Designing a minibinder for the ribonuclease P protein component

The target is the ribonuclease P protein component from Bacillota.

Target sequence: MKKAYRLKSRLAFQSVYAQGRSVANRAAVVHVLKQQAGTPTRVGFAAGRKLGKAVVRNRAKRRLREAVRLLWPRVRQGYYIVVIARQAALDMPFPELRQKVEELFERAGLLQREG

Starting binder sequence: QELSEEAILERLESIVEALESGDGKISDEELRDAFEDFTLSGINSARSRRIMSRFLSLVPVDRLPDFDYEDDQ

Predicted complex (target, then binder):
Amino acid sequence: MKKAYRLKSRLAFQSVYAQGRSVANRAAVVHVLKQQAGTPTRVGFAAGRKLGKAVVRNRAKRRLREAVRLLWPRVRQGYYIVVIARQAALDMPFPELRQKVEELFERAGLLQREG
Amino acid sequence: QELSEEAILERLESIVEALESGDGKISDEELRDAFEDFTLSGINSARSRRIMSRFLSLVPVDRLPDFDYEDDQ
């Protein structure tokens, strides 16, 4: 995932959690906050302590980053996004994980329809 | 321990009320657990957003070290 798309500030994470909305499935929870027109979309990844030790949490985040990277050309601009791993994301086959992440972004209204 | 959506919200709101009142013997572990349970729950209501906004005004995210953020590593 290119650094230009990364959600970088603690304040941005806080605003997404405090003011955004969420959608969830078995793989993850996606928190979304709409920004002013013209703002680039940025995404951050998170994994909670209950998933396991650091190596386990980093693996979950890496898998989610790859799923979002593959989806990125279709992602609308103007949003701050936080993707939080759930337990099933750890061992789900990657094609299924991609599908679950795409479903969340679609439900959140984050995907362009481009012909 | 698994909690219902209502129990998750009631726990978080109880913590917020204790912090606001100054009764604050809330351990970092308890703050962390309540935050993680809520943010992983998928709860998406106006009530839930109000509660989380209050929580984060009292407990900055950087005091919740068990949440591993990509850009804070």
């Amino acid at each position: 995932m290119k650094k230009a798309y990364r959600l970088k500030s603690r304040l941005a994470f806080q605003s997404v959690y405090a003011q955004g909305r969420s959608v969830a499935n078995r793989a993850a929870v996606v928190h979304v906050l709409k920004q002013q027109a013209g703002t680039p979309t940025r995404v951050g990844f998170a994994a909670g302590r209950k998933l396991g030790k650091a190596v386990v949490r980093n693996r979950a985040k890496r898998r989610l980053r790859e799923a979002v990277r593959l989806l990125w050309p279709r992602v609308r601009q103007g949003y701050y996004i936080v993707v939080i791993a759930r337990q099933a994301a750890l061992d789900m086959p990657f094609p299924e994980l991609r599908q679950k992440v795409e479903e969340l972004f679609e439900r959140a209204g984050l995907l362009q329809r481009e012909g | 321990q698994e909690l219902s959506e209502e129990a998750i919200l009631e726990r978080l709101e109880s913590i917020v009320e204790a912090l606001e009142s100054g009764d604050g013997k809330i351990s970092d572990e308890e703050l962390r657990d309540a935050f993680e349970d809520f943010t992983l729950s998928g709860i998406n209501s106006a009530r839930s957003r109000r509660i989380m906004s209050r929580f984060l005004s009292l407990v900055p995210v950087d005091r919740l070290p068990d949440f591993d953020y990509e850009d804070d590593q």

All structures and binding effects described here are computed predictions, not experimental measurements.

1. We begin with p.Glu36Asp and p.Phe67Tyr in the binder, and predicted binding is reduced. Glu36 hydrogen-bonds to the backbone of target Arg49, which the shorter aspartate apparently cannot reach. Tyr67 meets target Tyr17 but gives up Ala47, Gly48 and Ile84. The starting design remains the incumbent, our best so far.

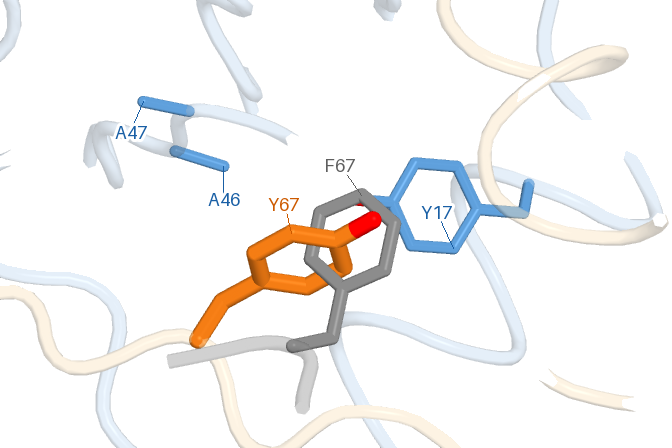
The p.Phe67Tyr change, old side chain in gray and new in orange, with target Tyr17, Ala46 and Ala47 in blue. In every panel, a dashed line is a polar contact in that particular model; the description keeps to bonds found in a majority of the models.

2. With p.Arg32Trp, p.Ser53Thr and p.Pro65Ile, the modelled interface deteriorates. Trp32 finds target Lys50 and Ile65 finds target Tyr17, but the binder shifts, and its Thr39 loses Tyr17 and a hydrogen bond to target His31. The new contacts may not repay that displacement.

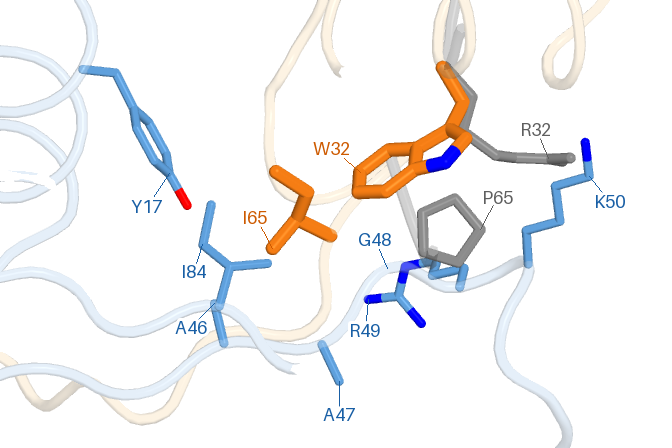
The p.Pro65Ile and p.Arg32Trp changes, with target Tyr17, Lys50 and Ile84.

3. Combining p.Phe35Val, p.Thr39Asp and p.Ser53Lys is predicted to destabilize the complex severely. The binder cannot be placed reliably, so we have only the old contacts. Phe35 and Thr39 both lie against target Tyr17, and shrinking one while charging the other plausibly spoils that packing.

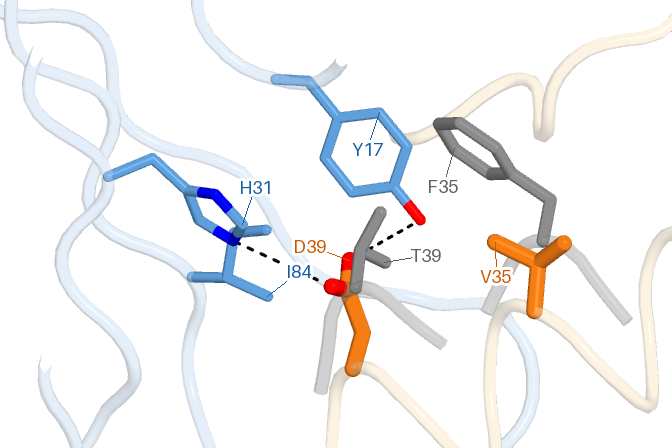
The p.Thr39Asp and p.Phe35Val changes, with target Tyr17, His31 and Ile84.

4. Next come p.Thr39Lys, p.Leu40Lys and p.Tyr69Phe, and predicted binding is greatly reduced. Again no dependable arrangement emerges. In the incumbent, Thr39 and Leu40 cover target Tyr17 and Ile84, a largely nonpolar surface that probably suits two lysines poorly.

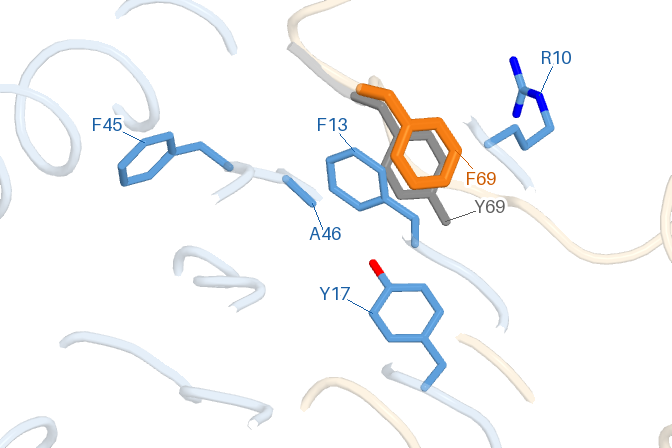
The p.Tyr69Phe change, with target Phe13, Tyr17 and Ala46.

5. The pair p.Arg49Lys and p.Pro60Asp leaves predicted binding essentially unchanged. Binder position 49, in the third helix, only grazes the target with either basic residue, and position 60 loses just a faint contact with target Gln14. A tie leaves the incumbent in place.

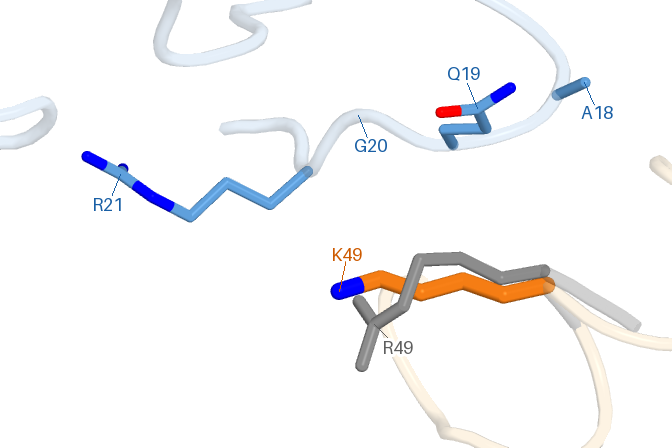
The binder's p.Arg49Lys change, with target Ala18, Gly20 and Arg21.

6. Together, p.Glu36Arg, p.Tyr69Arg and p.Glu70Asp are expected to hurt. Arg36 puts positive charge beside target Lys50, whose salt bridge to binder Asp37 disappears, suggesting repulsion. In the binder's tail, Arg69 abandons target Phe13 and Tyr17, while Asp70 keeps a salt bridge to target Arg65 but not Arg6.

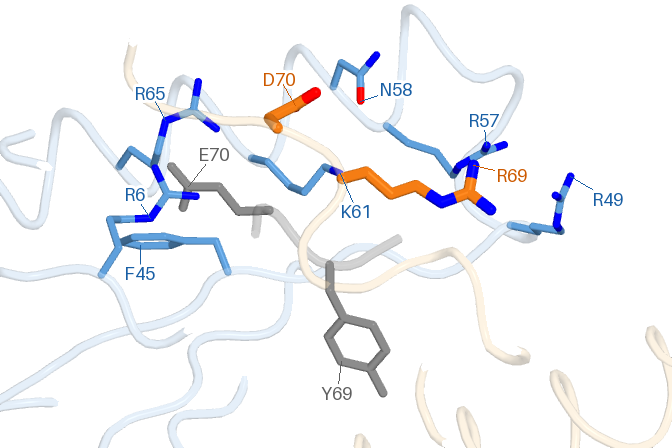
The p.Glu70Asp and p.Tyr69Arg changes, with target Arg6, Lys61 and Arg65.

7. With p.Asp33Glu and p.Gln73Glu, the modelled interface holds steady. Both sites look peripheral: position 33 stops brushing target Lys50, and the binder's last residue starts brushing target Asn58.

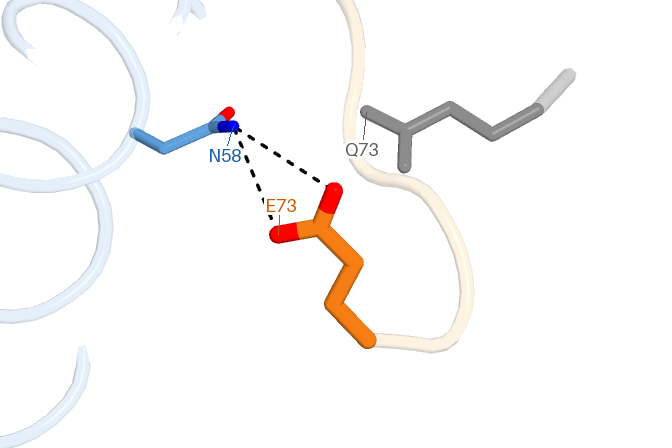
The p.Gln73Glu change, with target Asn58.

8. The mutant carrying p.Asp66Glu and p.Gln73His is predicted to bind about as well as the incumbent. Position 66 loses its backbone hydrogen bond with target Arg49, and His73 finds no lasting partner. That bond seems dispensable.

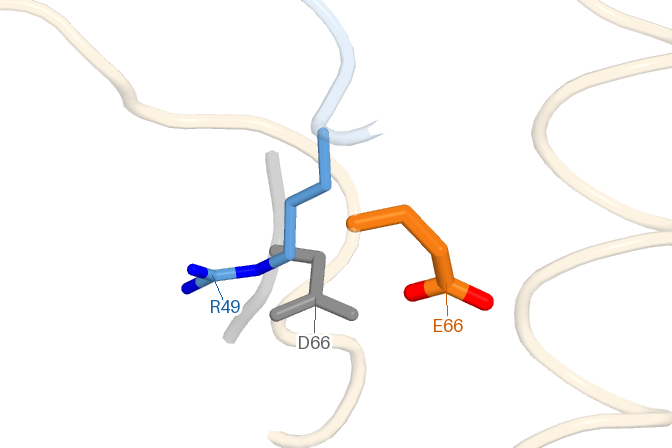
The p.Asp66Glu change, with target Arg49.

9. Now take p.Arg32Lys, p.Glu36Arg and p.Tyr69Phe: predicted binding is reduced. Phe69 keeps target Phe13 but loses Tyr17 and Ala46. As in mutant 6, Arg36 approaches target Lys50 and binder Asp37 loses its salt bridge. This strengthens the case for repulsion without isolating it.

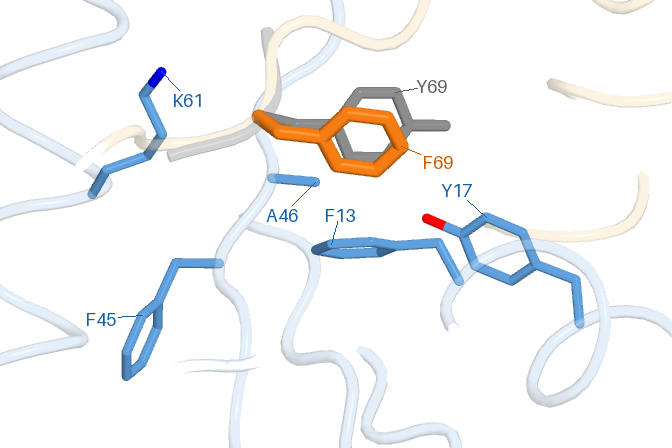
The p.Tyr69Phe change, with target Phe13, Tyr17 and Ala46.

10. The changes p.Phe35Met, p.Glu36Lys and p.Asp62Arg are expected to hurt badly. The mutant's placement is too uncertain to read contacts. In the incumbent, Glu36 sits by target Arg49 and Asp62 by target Arg10, so reversing both charges probably creates repulsion. The aromatic ring facing target Tyr17 goes too.

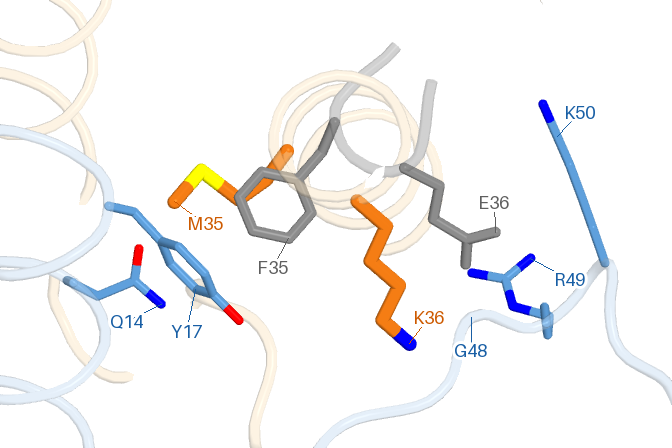
The p.Glu36Lys and p.Phe35Met changes, with target Tyr17, Arg49 and Lys50.

11. After p.Phe38Tyr and p.Tyr69Gly, predicted binding is about the same. Position 38 stays off the interface, while Gly69 surrenders target Phe13, Tyr17 and Ala46. The binder shifts, perhaps compensating: its Phe67 moves onto target Arg10 and Phe13, and its Asp68 pairs with target Arg6.

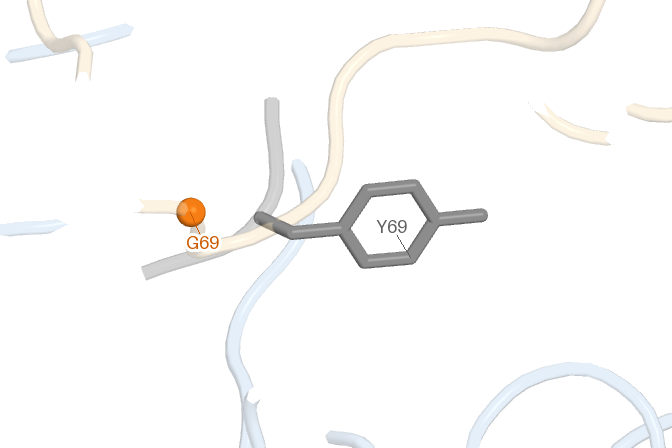
The p.Tyr69Gly change, with no target residue near enough to draw.

12. Introducing p.Gly42Met and p.Phe67Val is expected neither to help nor to hurt. Met42, in the loop after the second helix, rests on target strand residues Ser22 and Val23. Val67 leaves the target patch around Ala46 and Ile84 for Phe13. Gains and losses may cancel.

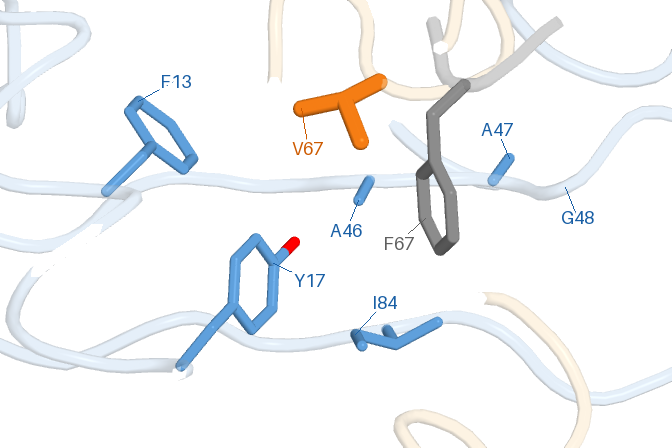
The p.Phe67Val change, with target Phe13, Ala46 and Ile84.

13. The pair p.Arg49Trp and p.Glu70Asp is predicted to destabilize the complex. Trp49 leans on target Gly20. Asp70 keeps the salt bridge to target Arg6 but loses the one to Arg65. Either change could be responsible.

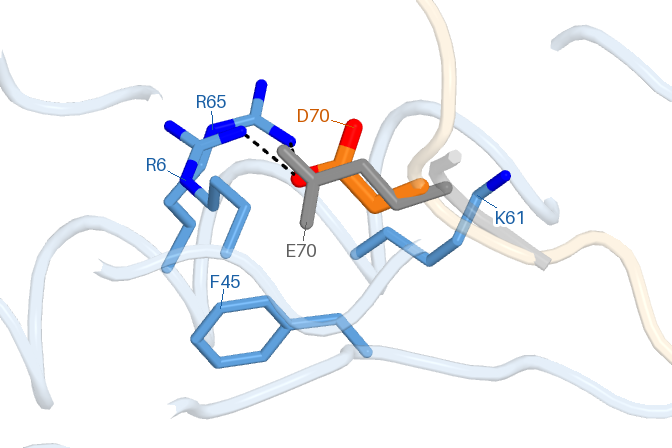
The p.Glu70Asp change, with target Arg6, Phe45 and Arg65.

14. With p.Glu29Asp, p.Arg49Leu and p.Glu70Trp, predicted binding is effectively unchanged. Leu49 only skims the target, and Trp70 loses the salt bridges to target Arg6 and Arg65. A new bridge from Asp29 to target Arg49 may compensate, but Glu70 is evidently replaceable.

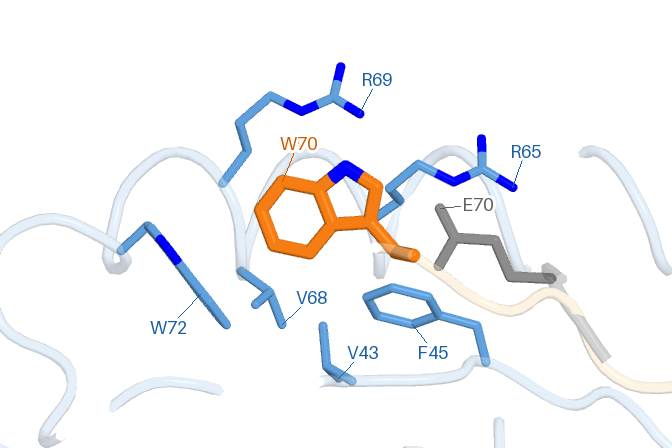
The p.Glu70Trp change, with target Phe45, Arg65 and Trp72.

15. Under p.Arg32Lys and p.Asp68Pro, the modelled interface neither improves nor deteriorates. Pro68 forfeits salt bridges to target Arg57 and Lys61, while Lys32 settles against target Arg49. Other binder acids may cover the loss, as Glu36 pairs with target Arg49 and Asp66 with target Arg10.

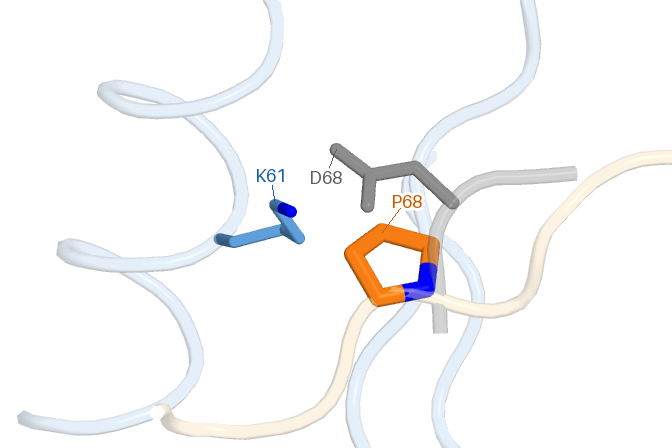
The p.Asp68Pro change, with target Lys61.

16. With p.Gly42Pro, p.Ser53Thr and p.Pro65Ile, predicted binding is improved, and this mutant becomes the incumbent. Pro42 rests on target Ala24 and may stiffen a loop where glycine makes only faint contacts. Thr53 hydrogen-bonds to target Gln19, and Ile65 covers target Phe13 and Tyr17, where proline has no stable partner. The latter two changes also occur in mutant 2, so the difference lies in adding Pro42, omitting Trp32, or both.

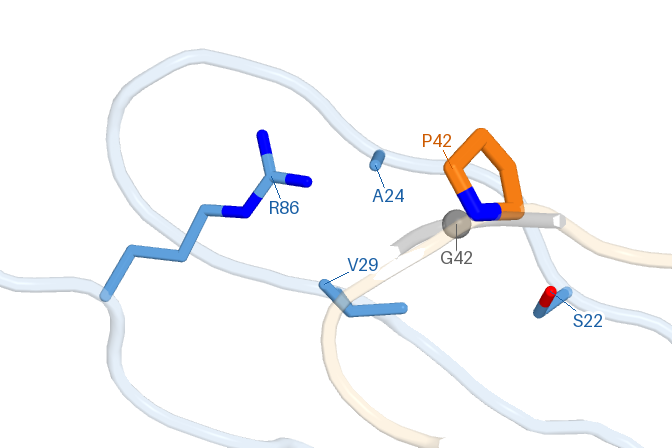
The p.Gly42Pro change, with target Ser22, Ala24, Val29 and Arg86.

17. On this background, p.Asn44His, p.Arg49Leu and p.Tyr69Gln make the modelled interface deteriorate sharply. His44 preserves the hydrogen bond to target Ser22, and position 69 stays marginal. Binder positions 49 and 53 both lose hydrogen bonds to target Gln19. That may contribute, but Leu49 is tolerated in mutant 14, and the contacts do not fully explain so large a drop.

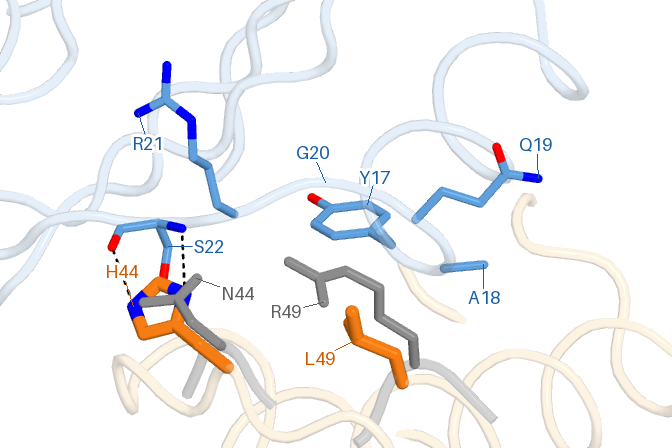
The p.Asn44His and p.Arg49Leu changes, with target Gln19, Arg21 and Ser22.

18. The pair p.Thr39Val and p.Tyr69Gly is predicted to stabilize the complex, and both are carried forward. Valine replaces threonine's hydroxyl with a methyl, keeping target Tyr17 and the backbone hydrogen bond to His31 while adding packing against His31 and Ile84. Gly69 removes a ring that by now only grazes target Arg6. A better nonpolar fit at 39 is a plausible cause, though neither change is tested alone.

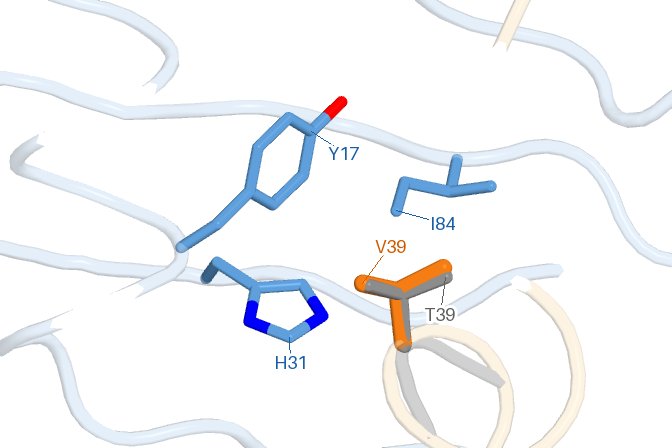
The p.Thr39Val change, with target Tyr17, His31 and Ile84.

19. With p.Glu36Asp, p.Arg49Met and p.Gln73Tyr, predicted binding is reduced. Met49 still touches target Gln19, and Tyr73 has no lasting partner. Asp36 loses the hydrogen bonds to the backbone of target Arg49 and Lys50, and binder Asp37 loses its salt bridge. As in mutant 1, length seems to matter alongside charge.

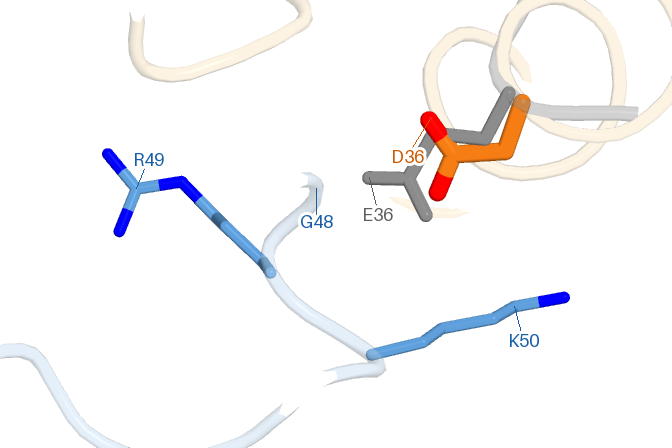
The p.Glu36Asp change, with target Gly48, Arg49 and Lys50.

The best design overall is mutant 18, carrying p.Thr39Val, p.Gly42Pro, p.Ser53Thr, p.Pro65Ile and p.Tyr69Gly. Its predicted binding is greatly improved over the start, and its interface is modelled with confidence.

Final binder sequence: QELSEEAILERLESIVEALESGDGKISDEELRDAFEDFVLSPINSARSRRIMTRFLSLVPVDRLIDFDGEDDQ

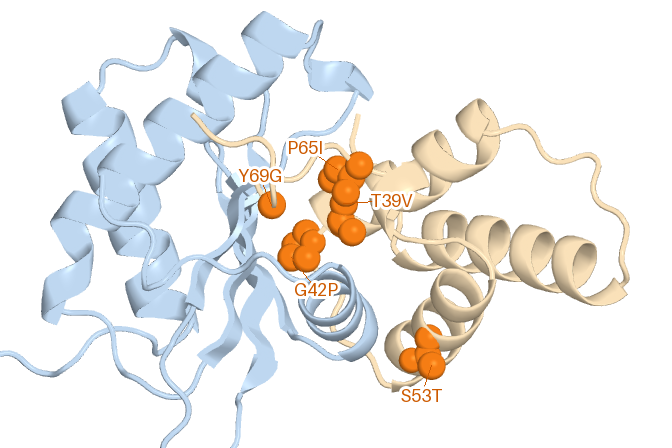
The final complex, with the target pale blue, the binder pale orange and side chains that differ from the start as orange spheres.

So what does this target want? The predictions favor a nonpolar center around target Tyr17 and Ile84, supplied by binder Phe35, Val39, Leu40, Leu56, Val61 and Ile65, with Phe67 against target Phe13. Beside it, they favor Pro42 against target Ala24, and polar Asn44 and Thr53 hydrogen-bonding to target Ser22 and Gln19. Because changes always come in groups, these individual preferences are inferences.

Around that center, the predictions favor acids. Binder Glu36 is long enough to reach the backbone of target Arg49 and Lys50, and Asp37 pairs with that lysine. In the tail, Asp62, Asp66, Asp68 and Asp72 meet target Arg6, Arg10, Arg57, Lys61 and Arg65, although the tail can exchange partners and needs no side chain at 69. The predictions argue against shortening binder position 36 or making it positive, against charges at 39 and 40, and, more tentatively, against giving up the aromatic ring at 35.